# Side-chain replacements in a minibinder for dephospho-CoA kinase

The starting design was a three-helix minibinder of 75 residues, with all three helices resting against its target, dephospho-CoA kinase from Gammaproteobacteria.

Target sequence: MGYTVALTGGIGSGKSTVASAFAHLGITVIDADMIARQVVEPGTPALEAIVERYGAQMLQADGSLNRRLLRETIFSHPTEKSWLNSLLHPLIQAETQRQMTQAASPYVLWVVPLLVENRLWQKADRVLVVDVSRETQLRRTVQRDNVTKEHAEQILAAQATRDARLAVADDVIDNNGTPDAIASDVAHLHTRYLKLAAQADSQEKP

Starting binder sequence: GDEENEAYIEEISDELFSLFFASFPDDAAELMFEVNADLSEIGDPEIGDRLYRELLEIYLELRQWFNDFYNEFFQ

In silico complex, binder last:
């Protein structure tokens, strides 16, 4: 399989800006959040299985999943939560593998917002963290003066700490400044990742 | 009144679930920032603080539920 660089960062760090910059260099971006959404879209086997188990009321008029009713069905019922997990986990894994296998770029960027929380860094060849200070996170996410800072910090406290993210990083992009600096940092990392991917490919041959 | 407050809690809770289920935890946090701001503007600060605390508990439970969901996925 190809060389995998995992991308993560905290709320307000600018992960999507960095991912877009790699995509402009021709790198396949594999987005864990988009895959989770795709596997339950209309026409998928997973949505059909959900409707078969719980009934047609699980569909909205446009054919999409009735997420409110799904929440009511599974949130207080551990057996139903387990059933849904068993349905979705192999489908998400298969789609992730399919996209990694079909990627034509020399390496892939795997965007994983919960990389640190779920201890997923071991599944990637390299970890890139987009880093910002707590002050930058608050400034970018809290745009209104009437927000209590204590309340805002309670929301941020549920994510992995900045120190925990940096501890698993192989590379760091500092995004406390303006977004315009991102292109240069990405270009330098891209050159490094091309070399690392080439080296890994040579080591796999007997 | 109480019926309006209950409807608000349910509406925000449904949106939070939808964001977590679609694997958008950053958007769920952003919704909570907007909730914090909106509830800070209502005329009765005690009601605003009570509704915020109730929604924060729901947010934290959902975040933990979906963190556990993804942890099981990668086991």
């Amino acid at each position: 399989m190809g060389y995998t660089v995992a991308l993560t960062g905290g709320i307000g760090s600018g992960k999507s800006t960095v991912a877009s910059a790699f995509a402009h260099l021709g790198i396949t971006v594999i987005d864990a959040d988009m895959i989770a959404r795709q596997v339950v879209e209309p026409g998928t086997p997973a949505l059909e299985a959900i409707v078969e188990r719980y009934g047609a009321q699980m569909l909205q008029a446009d054919g999409s999943l009735n997420r409110r009713l799904l929440r009511e069905t599974i949130f207080s019922h551990p057996t139903e939560k387990s059933w849904l997990n068993s349905l979705l986990h192999p489908l998400i894994q298969a789609e992730t593998q399919r996209q990694m296998t079909q990627a034509a770029s020399p390496y892939v960027l795997w965007v994983v917002p919960l990389l640190v929380e779920n201890r997923l860094w071991q599944k990637a060849d390299r970890v890139l963290v987009v880093d910002v200070s707590r002050e930058t996170q608050l400034r970018r996410t809290v745009q209104r003066d009437n927000v209590t800072k204590e309340h805002a910090e309670q929301i941020l406290a549920a994510q992995a700490t900045r120190d925990a993210r940096l501890a698993v990083a192989d590379d760091v992009i500092d995004n406390n400044g303006t977004p315009d600096a991102i292109a240069s940092d990405v270009a330098h990392l891209h050159t490094r990742y091309l070399k690392l991917a080439a080296q890994a490919d040579s080591q796999e041959k007997p | 009144g109480d019926e309006e407050n209950e409807a608000y809690i349910e509406e925000i809770s449904d949106e939070l679930f939808s964001l977590f289920f679609a694997s958008f935890p950053d958007d769920a946090a952003e919704l909570m920032f907007e909730v914090n701001a909106d509830l800070s503007e209502i005329g009765d600060p005690e009601i605003g603080d009570r509704l915020y605390r109730e929604l924060l508990e729901i947010y934290l439970e959902l975040r933990q539920w979906f963190n556990d969901f993804y942890n099981e996925f990668f086991q």

All structures and binding outcomes here were computational estimates, and none was measured.

Helix 1 lay against target Arg67, Arg68 and Arg71. Helix 2 ran from target Ile11 and Lys15 to the stretch between Thr141 and Leu156. Helix 3 passed from target His151 by Glu117 and ended in aromatic side chains near target Leu88, Ile92 and Trp110. Each round modified the best design so far, the incumbent.

## Round 1: Glu41Ser

Set against the incumbent, the Glu41Ser variant was predicted to bind about the same. On helix 2, glutamate had formed a salt bridge with target Arg144 and a hydrogen bond with Asn146, whereas serine only grazed Asn146. Binder Glu34 and Asp38 also paired with that arginine, perhaps making Glu41 dispensable. The incumbent stayed.

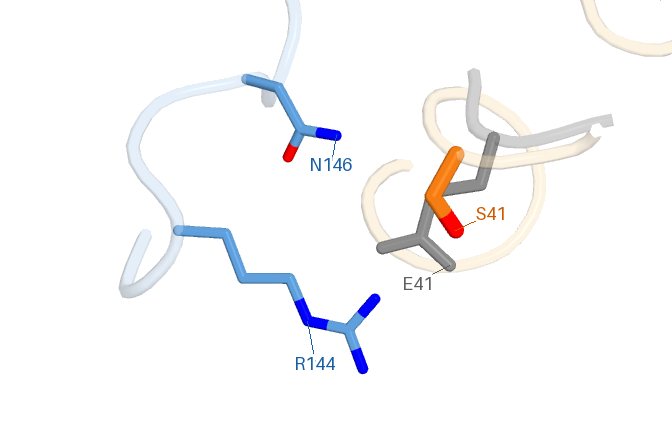
Glu41Ser beside target Arg144 and Asn146, with the old side chain gray, the new one orange and target residues blue. In every panel, a dashed line is a polar contact in that particular model; only those that persist from model to model count as bonds in the text.

## Round 2: Ser18Trp and Glu34Trp

With Ser18Trp and Glu34Trp included, the binder was expected to underperform the incumbent. Ser18 on helix 1 had brushed target Arg67, and Glu34 on helix 2 had paired with target Arg144. The variant could not be placed reliably, so crowding and lost charge remained guesses. Neither tryptophan was kept.

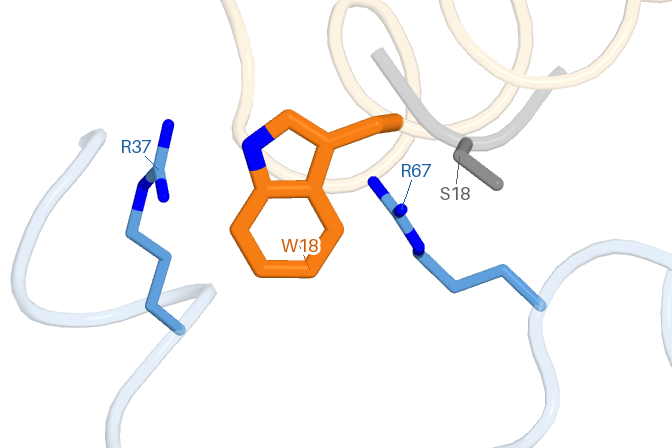
Ser18Trp with target Arg37 and Arg67.

## Round 3: Phe33Leu

Phe33Leu probably left the binder holding just as tightly, by prediction, and was not adopted. From helix 2, leucine retained the ring's contacts with target Thr141, Val142, Ala152 and Ile155, though it missed Leu156. A smaller hydrophobic side chain apparently covered enough of this patch.

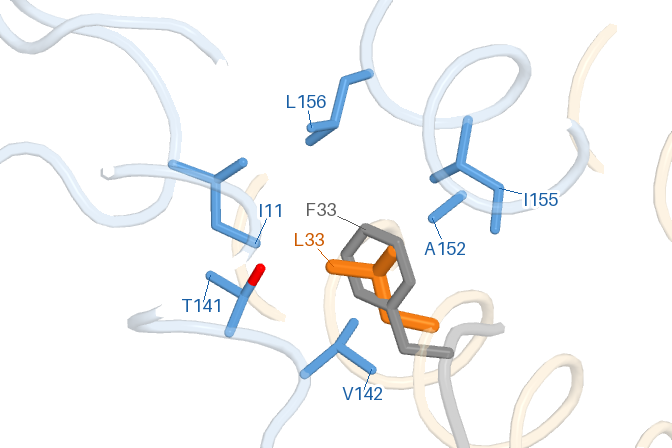
Phe33Leu among target Thr141, Val142, Ala152, Ile155 and Leu156.

## Round 4: Asp26Ile and Phe69Gln

As for Asp26Ile and Phe69Gln, modelled binding ended up worse, and both were dropped. Asp26 on helix 2 had touched target Ile11 and paired with Lys15, while Phe69 on helix 3 had rested on target Asn85 and Leu88. No trustworthy pose emerged, and losing either the charge or the ring could have been responsible.

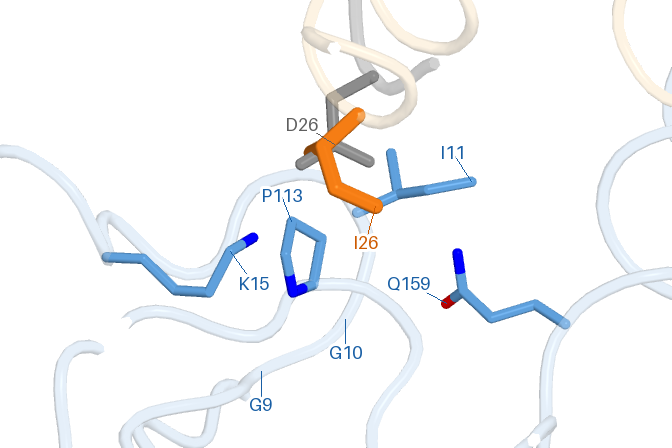
Asp26Ile near target Ile11, Lys15, Pro113 and Gln159.

## Round 5: Tyr52Ala and Arg63Glu

Compared with the incumbent, the variant carrying Tyr52Ala and Arg63Glu was computed to bind more weakly. On helix 3, Tyr52 had leaned on target His151, and Arg63 had bonded to target Glu117 and the Ala158 backbone. Alanine removed the ring and glutamate plausibly repelled that target acid, but the pose was too uncertain to tell. The incumbent stood.

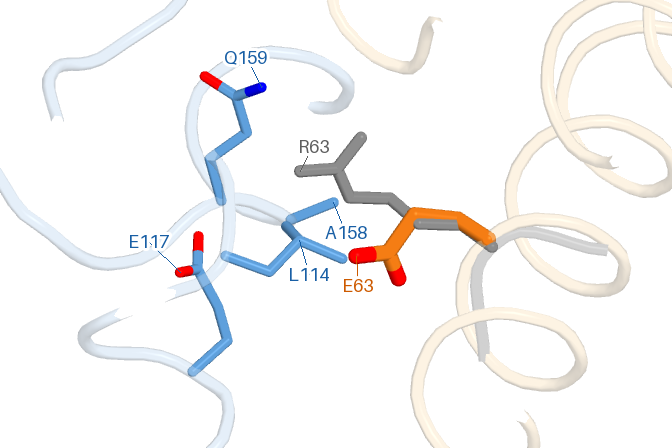
Arg63Glu with target Leu114, Glu117, Ala158 and Gln159.

## Round 6: Phe74Asn

With Phe74Asn in place, the binder was predicted to track the incumbent closely. At the end of helix 3, phenylalanine had contacted target Trp110, Leu120 and Lys123, and asparagine kept only Leu120. This terminal packing seemed to contribute little, and the replacement was not carried forward.

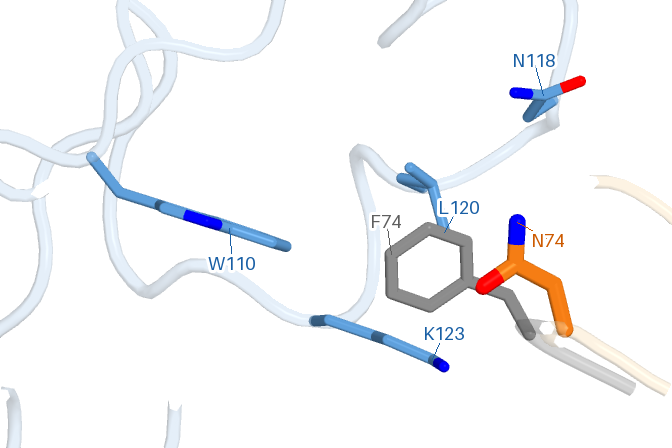
Phe74Asn beside target Trp110, Leu120 and Lys123.

## Round 7: Phe17Ile and Glu61Ile

Most likely, Phe17Ile and Glu61Ile left modelled affinity where it was. On helix 1, Ile17 kept the ring's contact with target Arg71 but lost Arg67. On helix 3, either side chain at position 61 merely skimmed target Phe75. The pair appeared tolerable, but the incumbent remained.

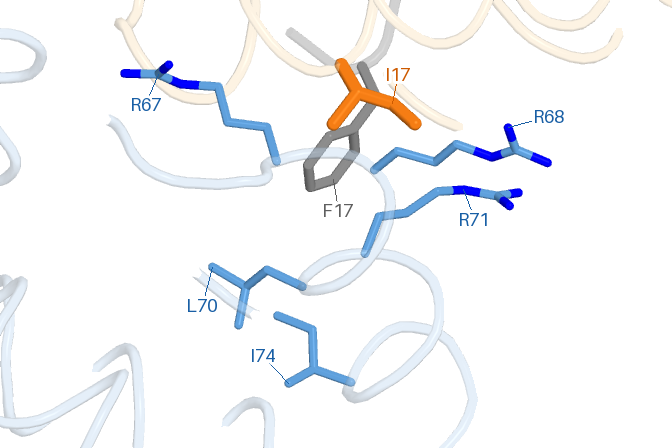
Phe17Ile facing target Arg67, Leu70, Arg71 and Ile74.

## Round 8: Asn36Arg and Tyr70Gln

As for Asn36Arg and Tyr70Gln, predicted binding came out worse, and neither was retained. Asn36 on helix 2 had hydrogen-bonded to target His151 and the Thr148 backbone, whereas Tyr70 on helix 3 had scarcely reached the target. Arginine may have been too long for those bonds, although without a dependable pose or separate variants the cause stayed open.

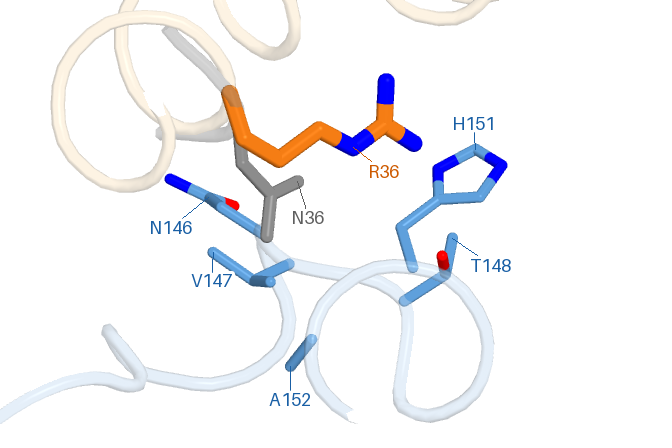
Asn36Arg near target Thr148, His151 and Ala152.

## Round 9: Phe73Leu

Against the incumbent, the Phe73Leu variant was predicted to bind tighter, and it took over. Near the end of helix 3, leucine preserved the packing on target His89, Ile92 and Gln93 and added a backbone hydrogen bond to Gln93. The smaller side chain may have let the helix settle closer. Distant contacts shifted too, with the backbones of binder Ala22 and Ser23 now bonding to target Arg37.

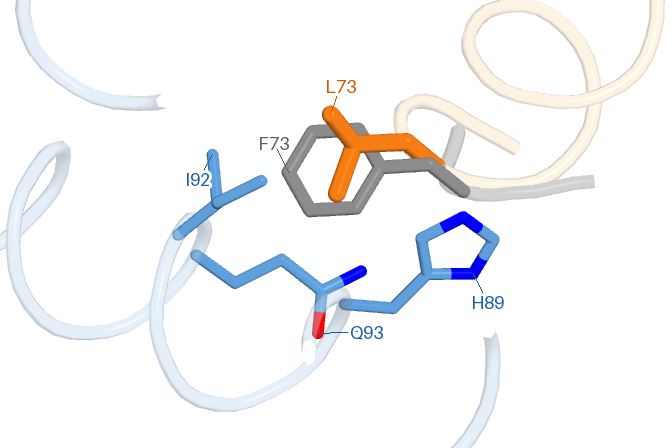
Phe73Leu against target His89, Ile92 and Gln93.

## Round 10: Tyr52Phe

With Tyr52Phe included, the binder was expected to outbind the incumbent, and the replacement was kept. Tyr52 had by then been hydrogen-bonding to target Gln154, whereas phenylalanine lay against His151 and Ile155. Removing the hydroxyl perhaps freed the ring to pack there. Nearby, binder Asp49 gained a hydrogen bond to target His151, as did binder Ser40 to the target Thr148 backbone.

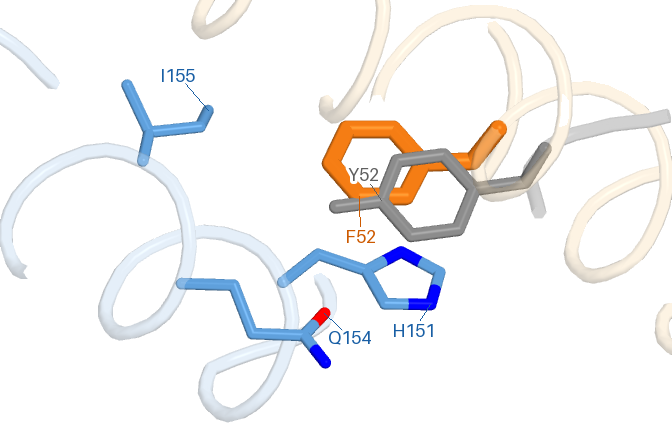
Tyr52Phe with target His151, Gln154 and Ile155.

## Round 11: Ala22Asp and Asn67Lys

Ala22Asp and Asn67Lys probably tightened binding, according to the prediction, and both joined the incumbent. On helix 1, Asp22 kept alanine's contact with target Arg37 and added a salt bridge to target Arg67. On helix 3, Lys67 maintained asparagine's contacts with target Leu114 and Asn118, added a backbone hydrogen bond to Asn118 and reached Glu117. Each charge suited its surroundings, so neither could take sole credit.

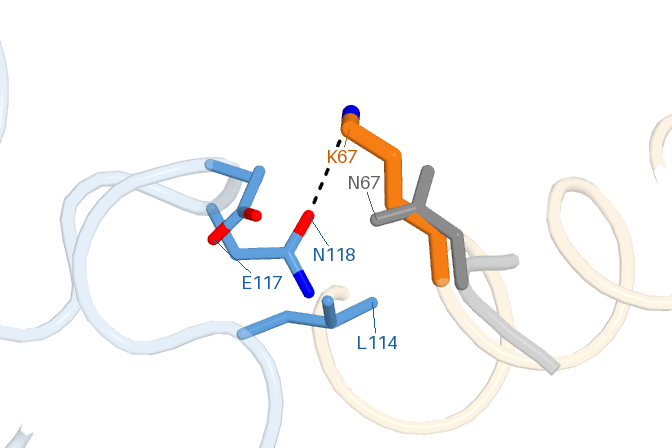
Asn67Lys beside target Leu114, Glu117 and Asn118.

## Round 12: Asn36Leu

As for Asn36Leu, computed binding ended up far worse, and asparagine stayed. Leucine touched target His151 and Ala152 but could not reproduce the amide's hydrogen bonds to His151 and the Thr148 backbone. Because the side chains are similar in size, this lone replacement pointed to polar bonding as the position's main contribution.

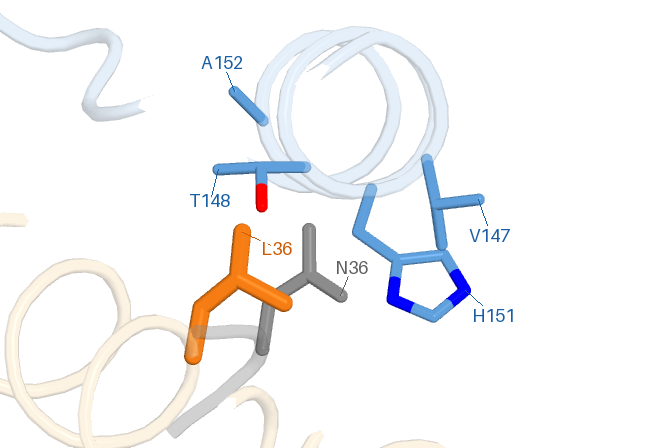
Asn36Leu among target Val147, Thr148, His151 and Ala152.

## Round 13: Phe33Tyr and Ser40Ala

Relative to the incumbent, the variant with Phe33Tyr and Ser40Ala was modelled as binding more weakly and was set aside. On helix 2, Tyr33 lost target Val142 and Leu156 while picking up Ile11, suggesting that the hydroxyl fitted this nonpolar patch poorly. Position 40 made only glancing contacts before and after, though its replacement might also have contributed.

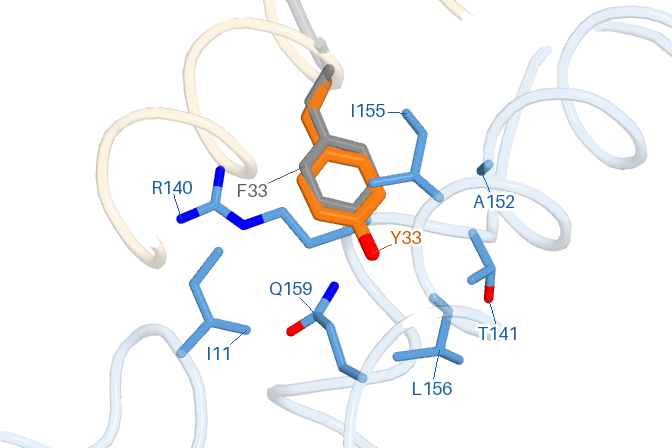
Phe33Tyr with target Ile11, Ala152, Ile155 and Leu156.

## Round 14: Met32Ile and Trp65Leu

As long as it carried Met32Ile and Trp65Leu, the binder was predicted to fall far short of the incumbent. On helix 2, Ile32 still met target Ile155, but on helix 3, Leu65 lost target Ile74 and kept only Lys81. The salt bridge from binder Glu41 to target Arg144 also disappeared. Losing the broad indole was a plausible cause, although it was never tested alone. Both replacements were discarded.

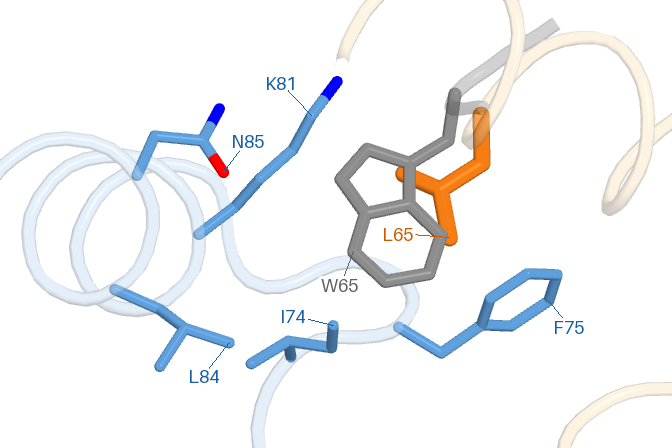
Trp65Leu near target Ile74, Phe75, Lys81, Leu84 and Asn85.

## Round 15: Phe24Arg and Tyr70Glu

In all likelihood, Phe24Arg and Tyr70Glu strengthened predicted binding, and both were kept. Tyr70 had rested on target Pro113. Glutamate instead lay along target Val112, Leu114 and Leu120 and hydrogen-bonded to Asn118 and the Leu114 backbone. In the loop after helix 1, Phe24 had touched target Arg37, whereas Arg24 met target Asp33 but brought a like charge near Arg37. The new hydrogen bonds may have outweighed that repulsion, though the two effects were not separated.

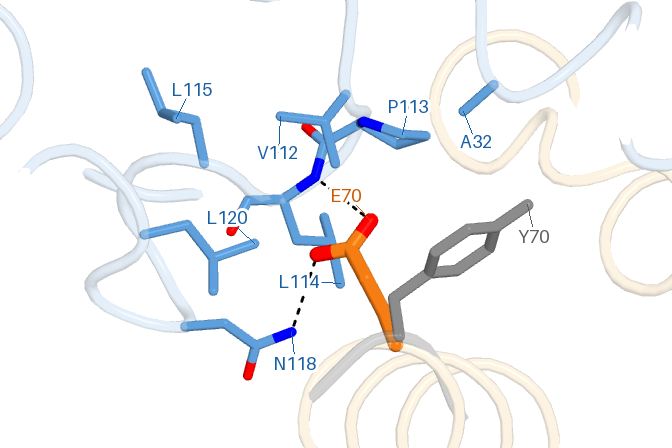
Tyr70Glu among target Val112, Pro113, Leu114, Asn118 and Leu120.

## The resulting design

The best design overall combined Ala22Asp, Phe24Arg, Tyr52Phe, Asn67Lys, Tyr70Glu and Phe73Leu. It was predicted to bind far better than the start, with a confidently modelled interface.

Final binder sequence: GDEENEAYIEEISDELFSLFFDSRPDDAAELMFEVNADLSEIGDPEIGDRLFRELLEIYLELRQWFKDFENELFQ

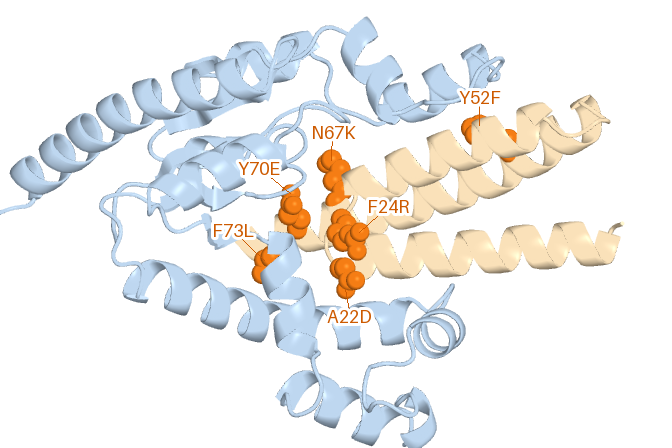
The whole final complex, with the target pale blue, the binder pale orange and side chains that differ from the start as orange spheres.

## What this target wants from a binder

The predictions most clearly favored asparagine at binder position 36, bonded to target Thr148 and His151, with phenylalanine nearby at binder position 52 and leucine at 73. Position 33 did equally well with phenylalanine or leucine. Paired replacements supported binder Asp22 and Arg24 near target Arg67 and Asp33, respectively, and binder Lys67 and Glu70 along the target loop from Val112 to Asn118.

The predictions argued strongly against leucine at binder position 36. With less certainty about individual residues, they also disfavored shrinking Trp65, removing the rings at 52 or 69, losing the charge of Asp26, reversing that of Arg63, adding a hydroxyl at 33, or placing tryptophan at 18 or 34. Binder positions 17, 41, 61 and 74 appeared more forgiving.